Student: A tryptophan lends its broad ring to the site on this target, a bacterial HEPN domain-containing protein.

The target sequence is MPAFHEHIAKAQSIERALMNLDDQNADLWDWIAVVAFYAALHWVDAFLATLGRHPLNHRSRGQLVAILPIYGDYVELYVLSRQARYDAGHLERDEAMRARDFLLPQIRQWVQRQISGVP

The starting minibinder is MSEERRKRLEANLESLRRFAKRNKNSPAYLELKDLFDALIEAAEYVIKNGLDEDVDDIMEEFLSR

Computed backbone of the complex, before any changes:
């Protein structure tokens, strides 16, 4: 399962970079949320790879995630990421911290429980 | 593409470009450079071609190369 291991490695790499973004710098709050979402995306894709699924876009990934218990967390994290990228408004610090410190870990931990027996 | 969507995308693209320029030598940014380059390229592509597609979907295509 090369795609599975590639997604895990990518998720972990993105999380390492995320933890080095200075959360006291208001200029980085938007991008903390963006990076948190893409870490979660790769955790989700690692899980989906164990089911033989390899979504190529947000629509198809969203359809697959919609039946999972993490859907609410995934959608909220996706929305925060989009607010940071495409809305005129600036993300508040507590929104960025929620993305990094709650939503992403909820998704990661759920995925880790699902894949704990995979070699 | 509606004019409102185009203006919103152009504003967000300009914001992202300024962020990338300010942080071009940051070690944390350099680890994420491929992600941000793909975002910029995808937004430019959507704007240039007037597409109604989600920038995130096009960005994922660039990242999978």
């Amino acid at each position: 399962m090369p795609a599975f291991h590639e997604h895990i490695a990518k998720a972990q790499s993105i999380e390492r970079a995320l933890m080095n973004l200075d959360d006291q710098n208001a200029d980085l709050w938007d991008w903390i949320a963006v990076v948190a979402f893409y870490a979660a995306l790769h955790w989700v894709d690692a899980f989906l790879a164990t089911l033989g699924r390899h979504p190529l876009n947000h629509r198809s990934r969203g359809q697959l995630v919609a039946i999972l218990p993490i859907y609410g967390d995934y959608v909220e994290l996706y929305v925060l990421s989009r607010q940071a990228r495409y809305d005129a408004g600036h993300l508040e610090r507590d929104e960025a911290m929620r993305a990094r410190d709650f939503l992403l870990p909820q998704i990661r931990q759920w995925v880790q429980r699902q894949i704990s027996g995979v070699p | 593409m509606s004019e409102e969507r185009r203006k919103r995308l152009e504003a967000n693209l300009e914001s992202l470009r300024r962020f990338a320029k300010r942080n071009k030598n940051s070690p944390a940014y350099l680890e994420l450079k491929d992600l941000f380059d793909a975002l910029i390229e995808a937004a430019e592509y959507v704007i240039k071609n007037g597409l109604d597609e989600d920038v995130d979907d096009i960005m994922e295509e660039f990242l999978s190369r």

How do they meet?

Tutor: Binder helix 1 lies along the target's W31 and Y86, helix 2 against its A17, V35 and Y38, and helix 3 beside its H58 and R61. Every structure and binding effect here is a computed prediction, not an experimental finding.

Student: Would D57M in binder helix 3 be expected to mature affinity?

Tutor: No, predicted affinity erodes. The aspartate hydrogen-bonds to the backbone of target H58, which a methionine side chain cannot mimic. That may be the cost, but the variant has no reliable pose.

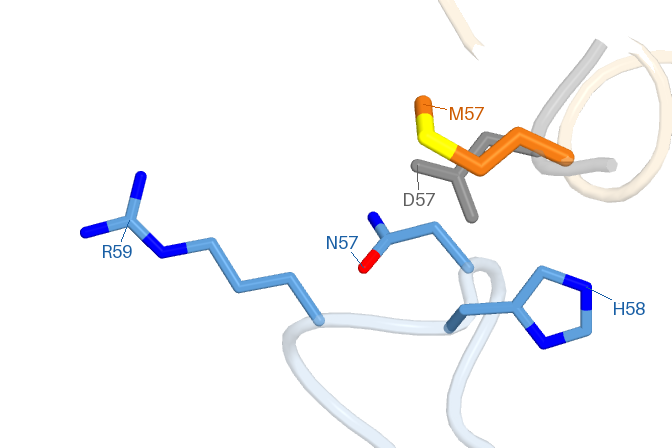
D57M near target N57 and H58, with the old side chain gray, the new one orange and target residues blue. Dashes in these pictures mark polar contacts in a single prediction; the text goes by what most predictions agree on, which may be fewer bonds.

Student: Does R8L/R22K/N23I, in helix 1, weaken or strengthen the modelled grip?

Tutor: It strengthens it, and becomes the baseline. Leucine keeps the arginine's contact with target Y86, lysine forms a salt bridge to target D27, and isoleucine grazes target L21. Some contacts elsewhere fade, and no single swap can claim the gain.

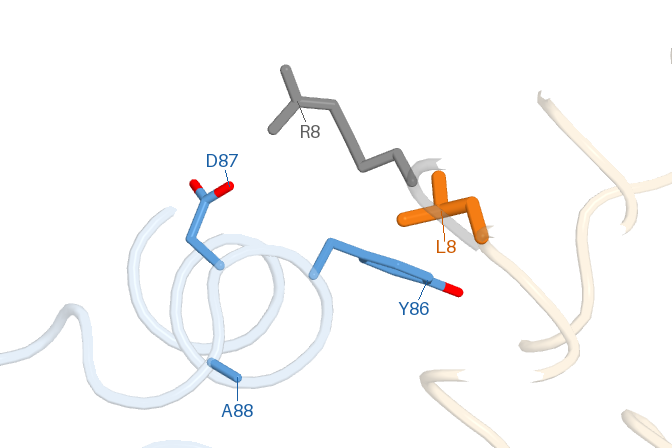
R8L beside target Y86 and D87.

Student: Is predicted binding worse or better with A28L?

Tutor: Worse. This helix 2 alanine rests against target A17, where leucine may be too bulky, though no trustworthy pose emerges to confirm that.

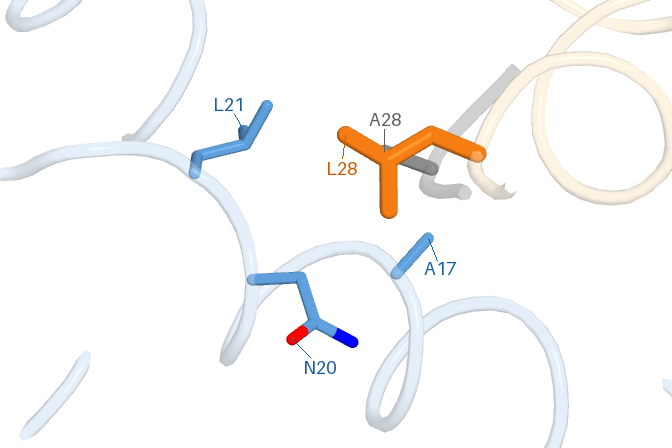
A28L near target A17, N20 and L21.

Student: Would an L8K/N12I/L35F variant lose grip?

Tutor: Yes, its predicted grip loosens. Lysine still meets target Y86, and phenylalanine adds target V34 to the leucine's contact with Y38. Isoleucine, however, cannot make the asparagine's hydrogen bond to the target's R85 backbone, and binder E31 loses its salt bridge to target R16. The causes can't be separated.

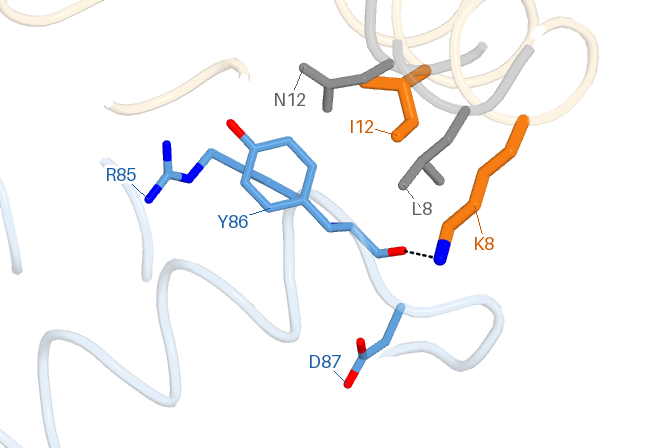
L8K and N12I beside target R85 and Y86.

Student: Does N12S damage the interface?

Tutor: Yes, binding likely suffers in the prediction. Serine keeps the bond to the target's R85 backbone but no longer reaches its Y86, and binder F36 leaves target W31. New contacts elsewhere apparently don't compensate in this setting.

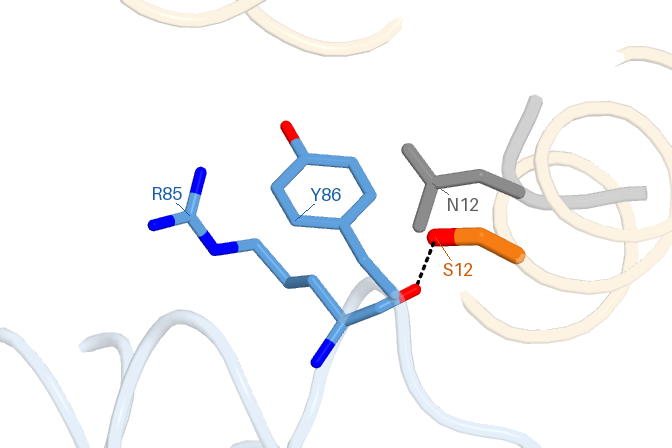
N12S beside target R85 and Y86.

Student: Would D54E/V55L/E60D count as affinity maturation?

Tutor: No, computed affinity drops sharply, with no dependable pose. In the baseline, loop residue D54 pairs with target R82, V55 skims target R85 and Y86, and E60 pairs with target R61. The charges are preserved, so altered reach or bulk may be responsible.

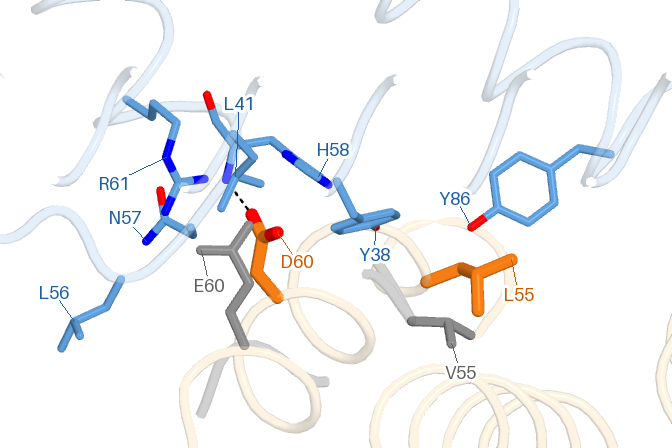
E60D and V55L near target H58, R61 and Y86.

Student: Does K22N/E31A/L32V weaken or strengthen the hold?

Tutor: It is predicted to weaken it. Asparagine gives up the salt bridge to target D27, alanine loses the bonds to target S13 and R16, and valine keeps target V35 but leaves A17. Any of these could contribute.

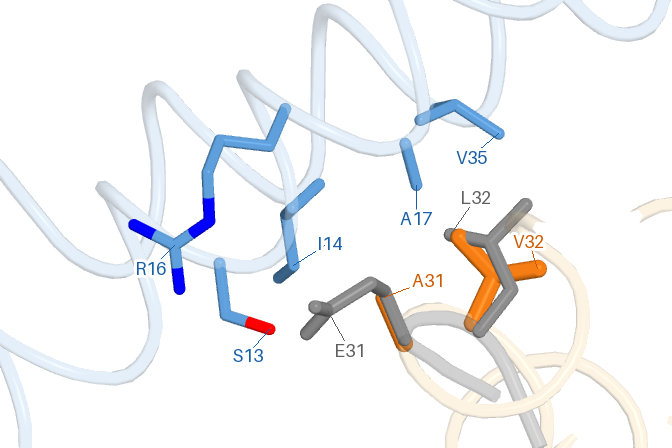
E31A and L32V near target S13, R16, A17 and V35.

Student: Is binding worse or better with E31D?

Tutor: Far better in the prediction, so this is the new baseline. Both acids, on helix 2, hydrogen-bond to target S13, touch its A17 and pair with its R16, so the contacts don't explain the gain. Perhaps the shorter chain holds that arrangement with less lost flexibility.

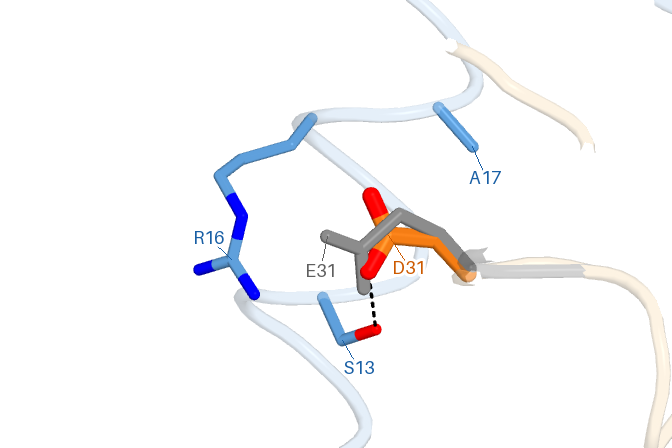
E31D beside target S13, R16 and A17.

Student: Would a D31H variant lose grip?

Tutor: Yes, the modelled grip loosens. Histidine retains the contacts with target S13 and A17 but not the salt bridge to its R16, suggesting that negative charge matters here.

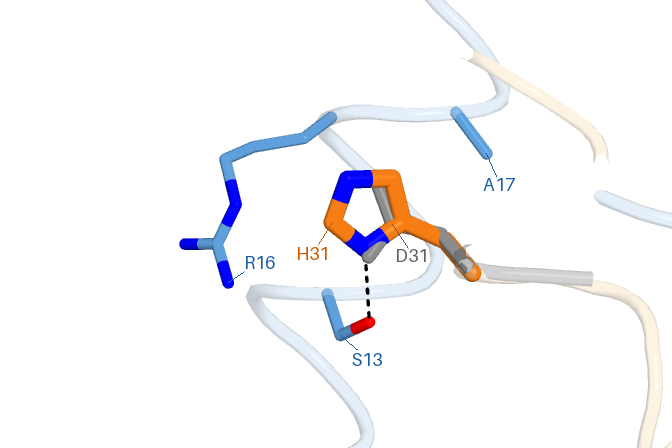
D31H beside target S13, R16 and A17.

Student: Does L9K/A28Y/L35I harm the interface?

Tutor: Yes, predicted binding suffers badly. The pose shifts, with tyrosine meeting target N20 instead of A17, and the salt bridges to target D27 and R16 break. Lysine loses a faint touch on target Y86, while isoleucine stays on target Y38. Crowding by the tyrosine is plausible but not isolated.

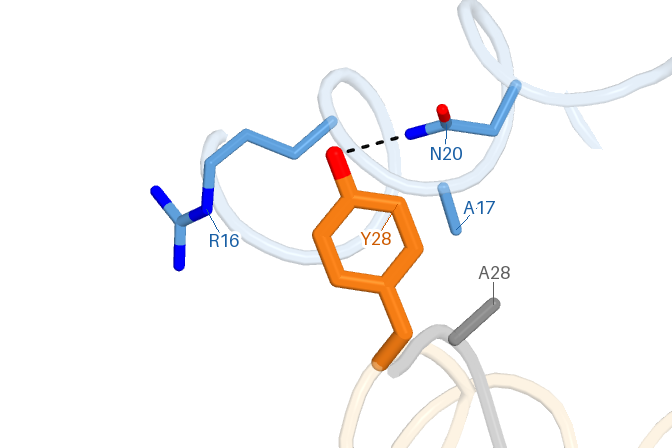
A28Y near target R16, A17 and N20, with the old binder laid onto the new pose.

Student: Would D57N mature affinity?

Tutor: No, expected affinity falls steeply. Although similar in size, asparagine keeps neither the contact with the target's N57 nor the bond to its H58 backbone. A charged carboxylate probably accepts that bond better than a neutral amide.

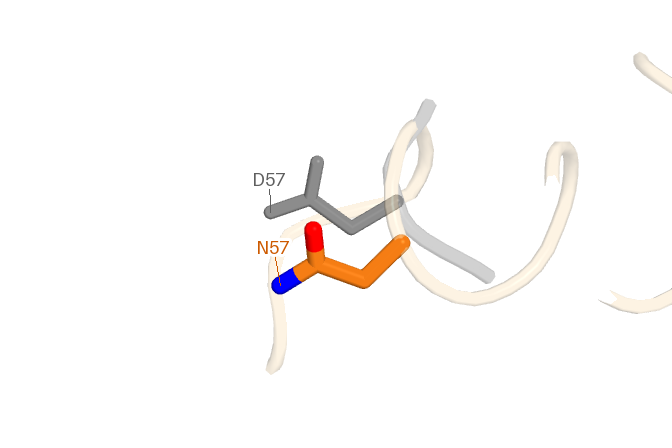
D57N, with the old binder laid onto the new pose and no target residue close enough to draw.

Student: Does V55W weaken or strengthen the grip?

Tutor: It greatly weakens the predicted grip. Valine only skims target R85 and Y86, whereas tryptophan presses against both and hydrogen-bonds to Y86. Meanwhile binder N12 leaves that tyrosine and binder F36 leaves target W31, so the large ring may disturb neighbouring packing.

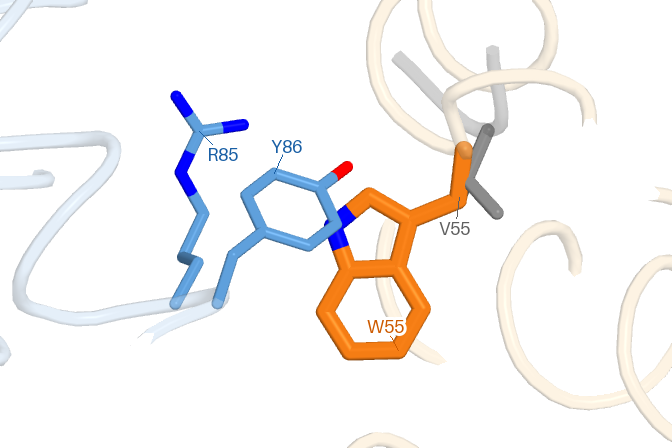
V55W beside target R85 and Y86.

Student: Is binding worse or better with E60M?

Tutor: Better, as computed, and it becomes the baseline. The helix 3 glutamate bonds to target H58 and R61, but lies near the like charge of target D45. Methionine instead nestles against target L41 and H58. Relieved repulsion and nonpolar packing seem to outweigh the lost bonds.

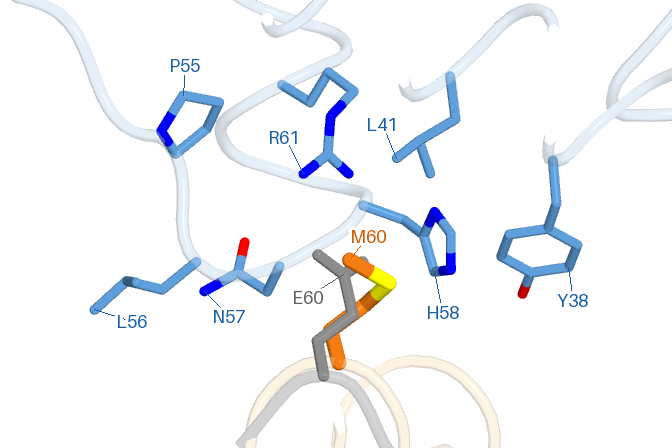
E60M near target L41, H58 and R61.

Student: Would an N12S/L39Y/M59V variant lose grip?

Tutor: No, its predicted grip tightens, making it the baseline. Where leucine only brushed target R85, tyrosine hydrogen-bonds to it and lies against target W31 and Y38. Valine keeps the methionine's contact with Y38, and serine touches R85 without the asparagine's bonds. N12S alone was unfavorable earlier, so its companions may compensate, or the changed setting may suit it.

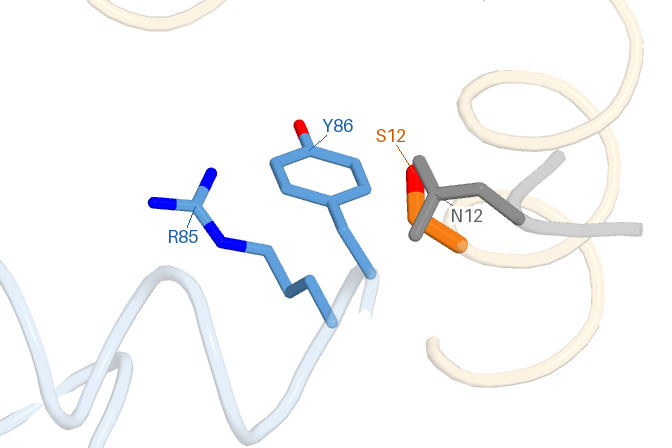
N12S beside target R85 and Y86.

Student: Does I23F/V55I/D57Q damage the interface?

Tutor: Yes, modelled binding suffers severely. Phenylalanine keeps target L28 but loses L21, and position 55 remains marginal. Glutamine trades the bond to the target's H58 backbone for one to its R61, and binder F19 leaves target W31. This fits the earlier preference for aspartate at 57 without isolating it.

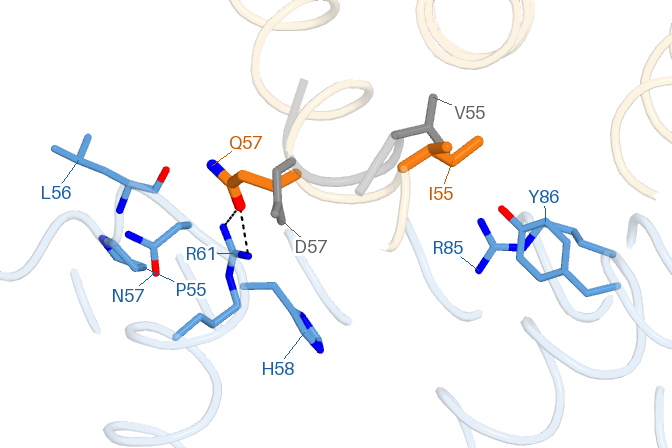
D57Q and V55I near target H58, R61, R85 and Y86.

Student: Would A28E mature affinity?

Tutor: No, predicted affinity erodes heavily. Glutamate meets the same target A17, N20 and L21 as alanine now does, but binder S26 and P27 lose hold of N20. As with leucine and tyrosine, the space may be too tight.

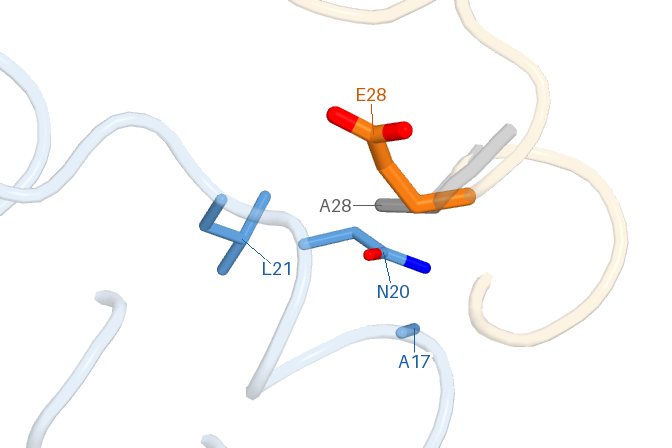
A28E beside target A17, N20 and L21.

Student: Does L32F weaken or strengthen the hold?

Tutor: It weakens the computed hold considerably. The helix 2 leucine fits among target I14, A17 and V35. A rigid ring may overfill that spot, though without a credible pose this is inference.

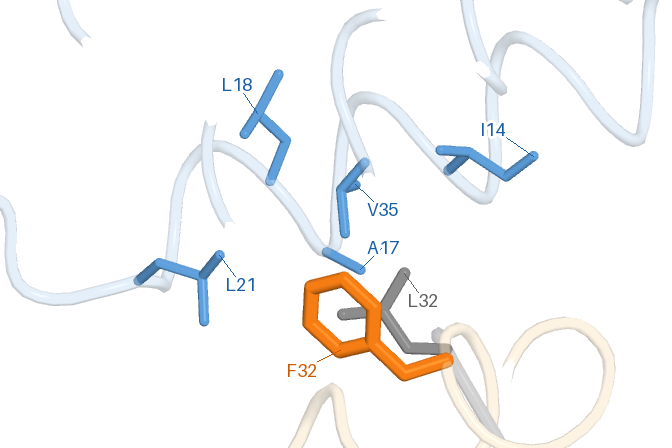
L32F near target I14, A17 and V35.

Student: Is binding worse or better with L8W/L9V/M60Q?

Tutor: Much worse, by prediction. Tryptophan adds target D87 to the Y86 contact, while valine loses its light touch on Y86. Glutamine hydrogen-bonds to target H58 and R61 but abandons the methionine's packing against target Y38 and H42. Lost nonpolar contact may matter, though the swaps aren't tested separately.

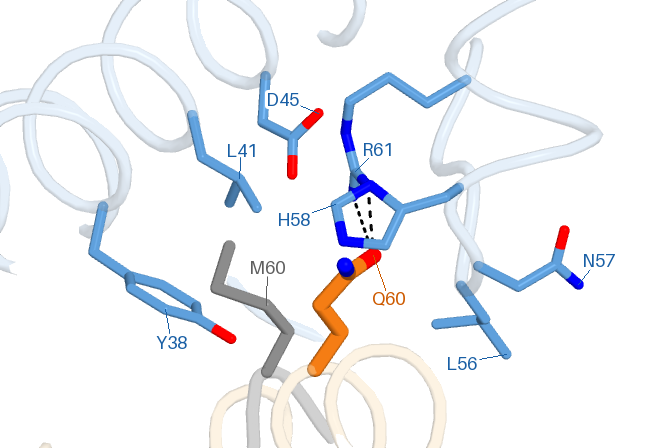
M60Q near target Y38, L41, H58 and R61.

Student: Which design comes out best?

Tutor: The one carrying R8L/N12S/R22K/N23I/E31D/L39Y/M59V/E60M. It is predicted to bind far better than the start, with a confidently modelled interface.

Its sequence is MSEERRKLLEASLESLRRFAKKIKNSPAYLDLKDLFDAYIEAAEYVIKNGLDEDVDDIVMEFLSR

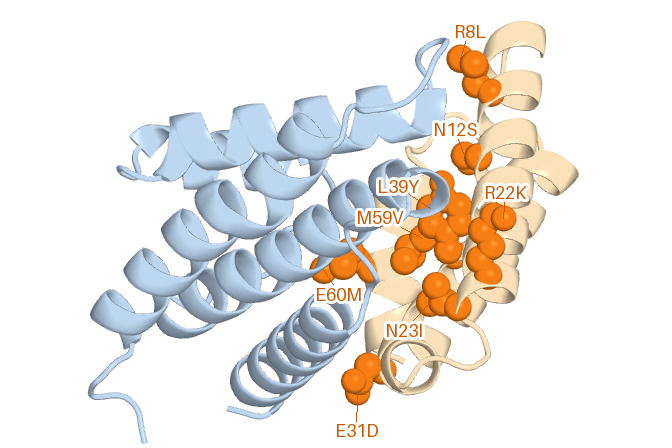
The final complex, with the target pale blue, the binder pale orange and side chains that differ from the start as orange spheres.

Student: So what does this target want from a binder?

Tutor: The predictions favor a closely fitted nonpolar center with well-placed acids around it. Binder L16, F19 and Y39 cover target W31, while binder L35 and V59 meet target Y38. The binder does best with alanine at 28, leucine at 32 and methionine at 60, facing target A17, V35 and L41 respectively.

Aspartate is favored at 31, beside target S13 and R16, and at 57, against the target's H58 backbone. Binder D54, D56 and K22 pair with target R82, R85 and D27, although their individual worth is untested.

The predictions disfavor extra bulk at binder positions 28, 32 and 55, losing the charge at 31 or 57, and an acid at 60 near target D45. An added contact or hydrogen bond seems worthwhile only if the surrounding fit survives.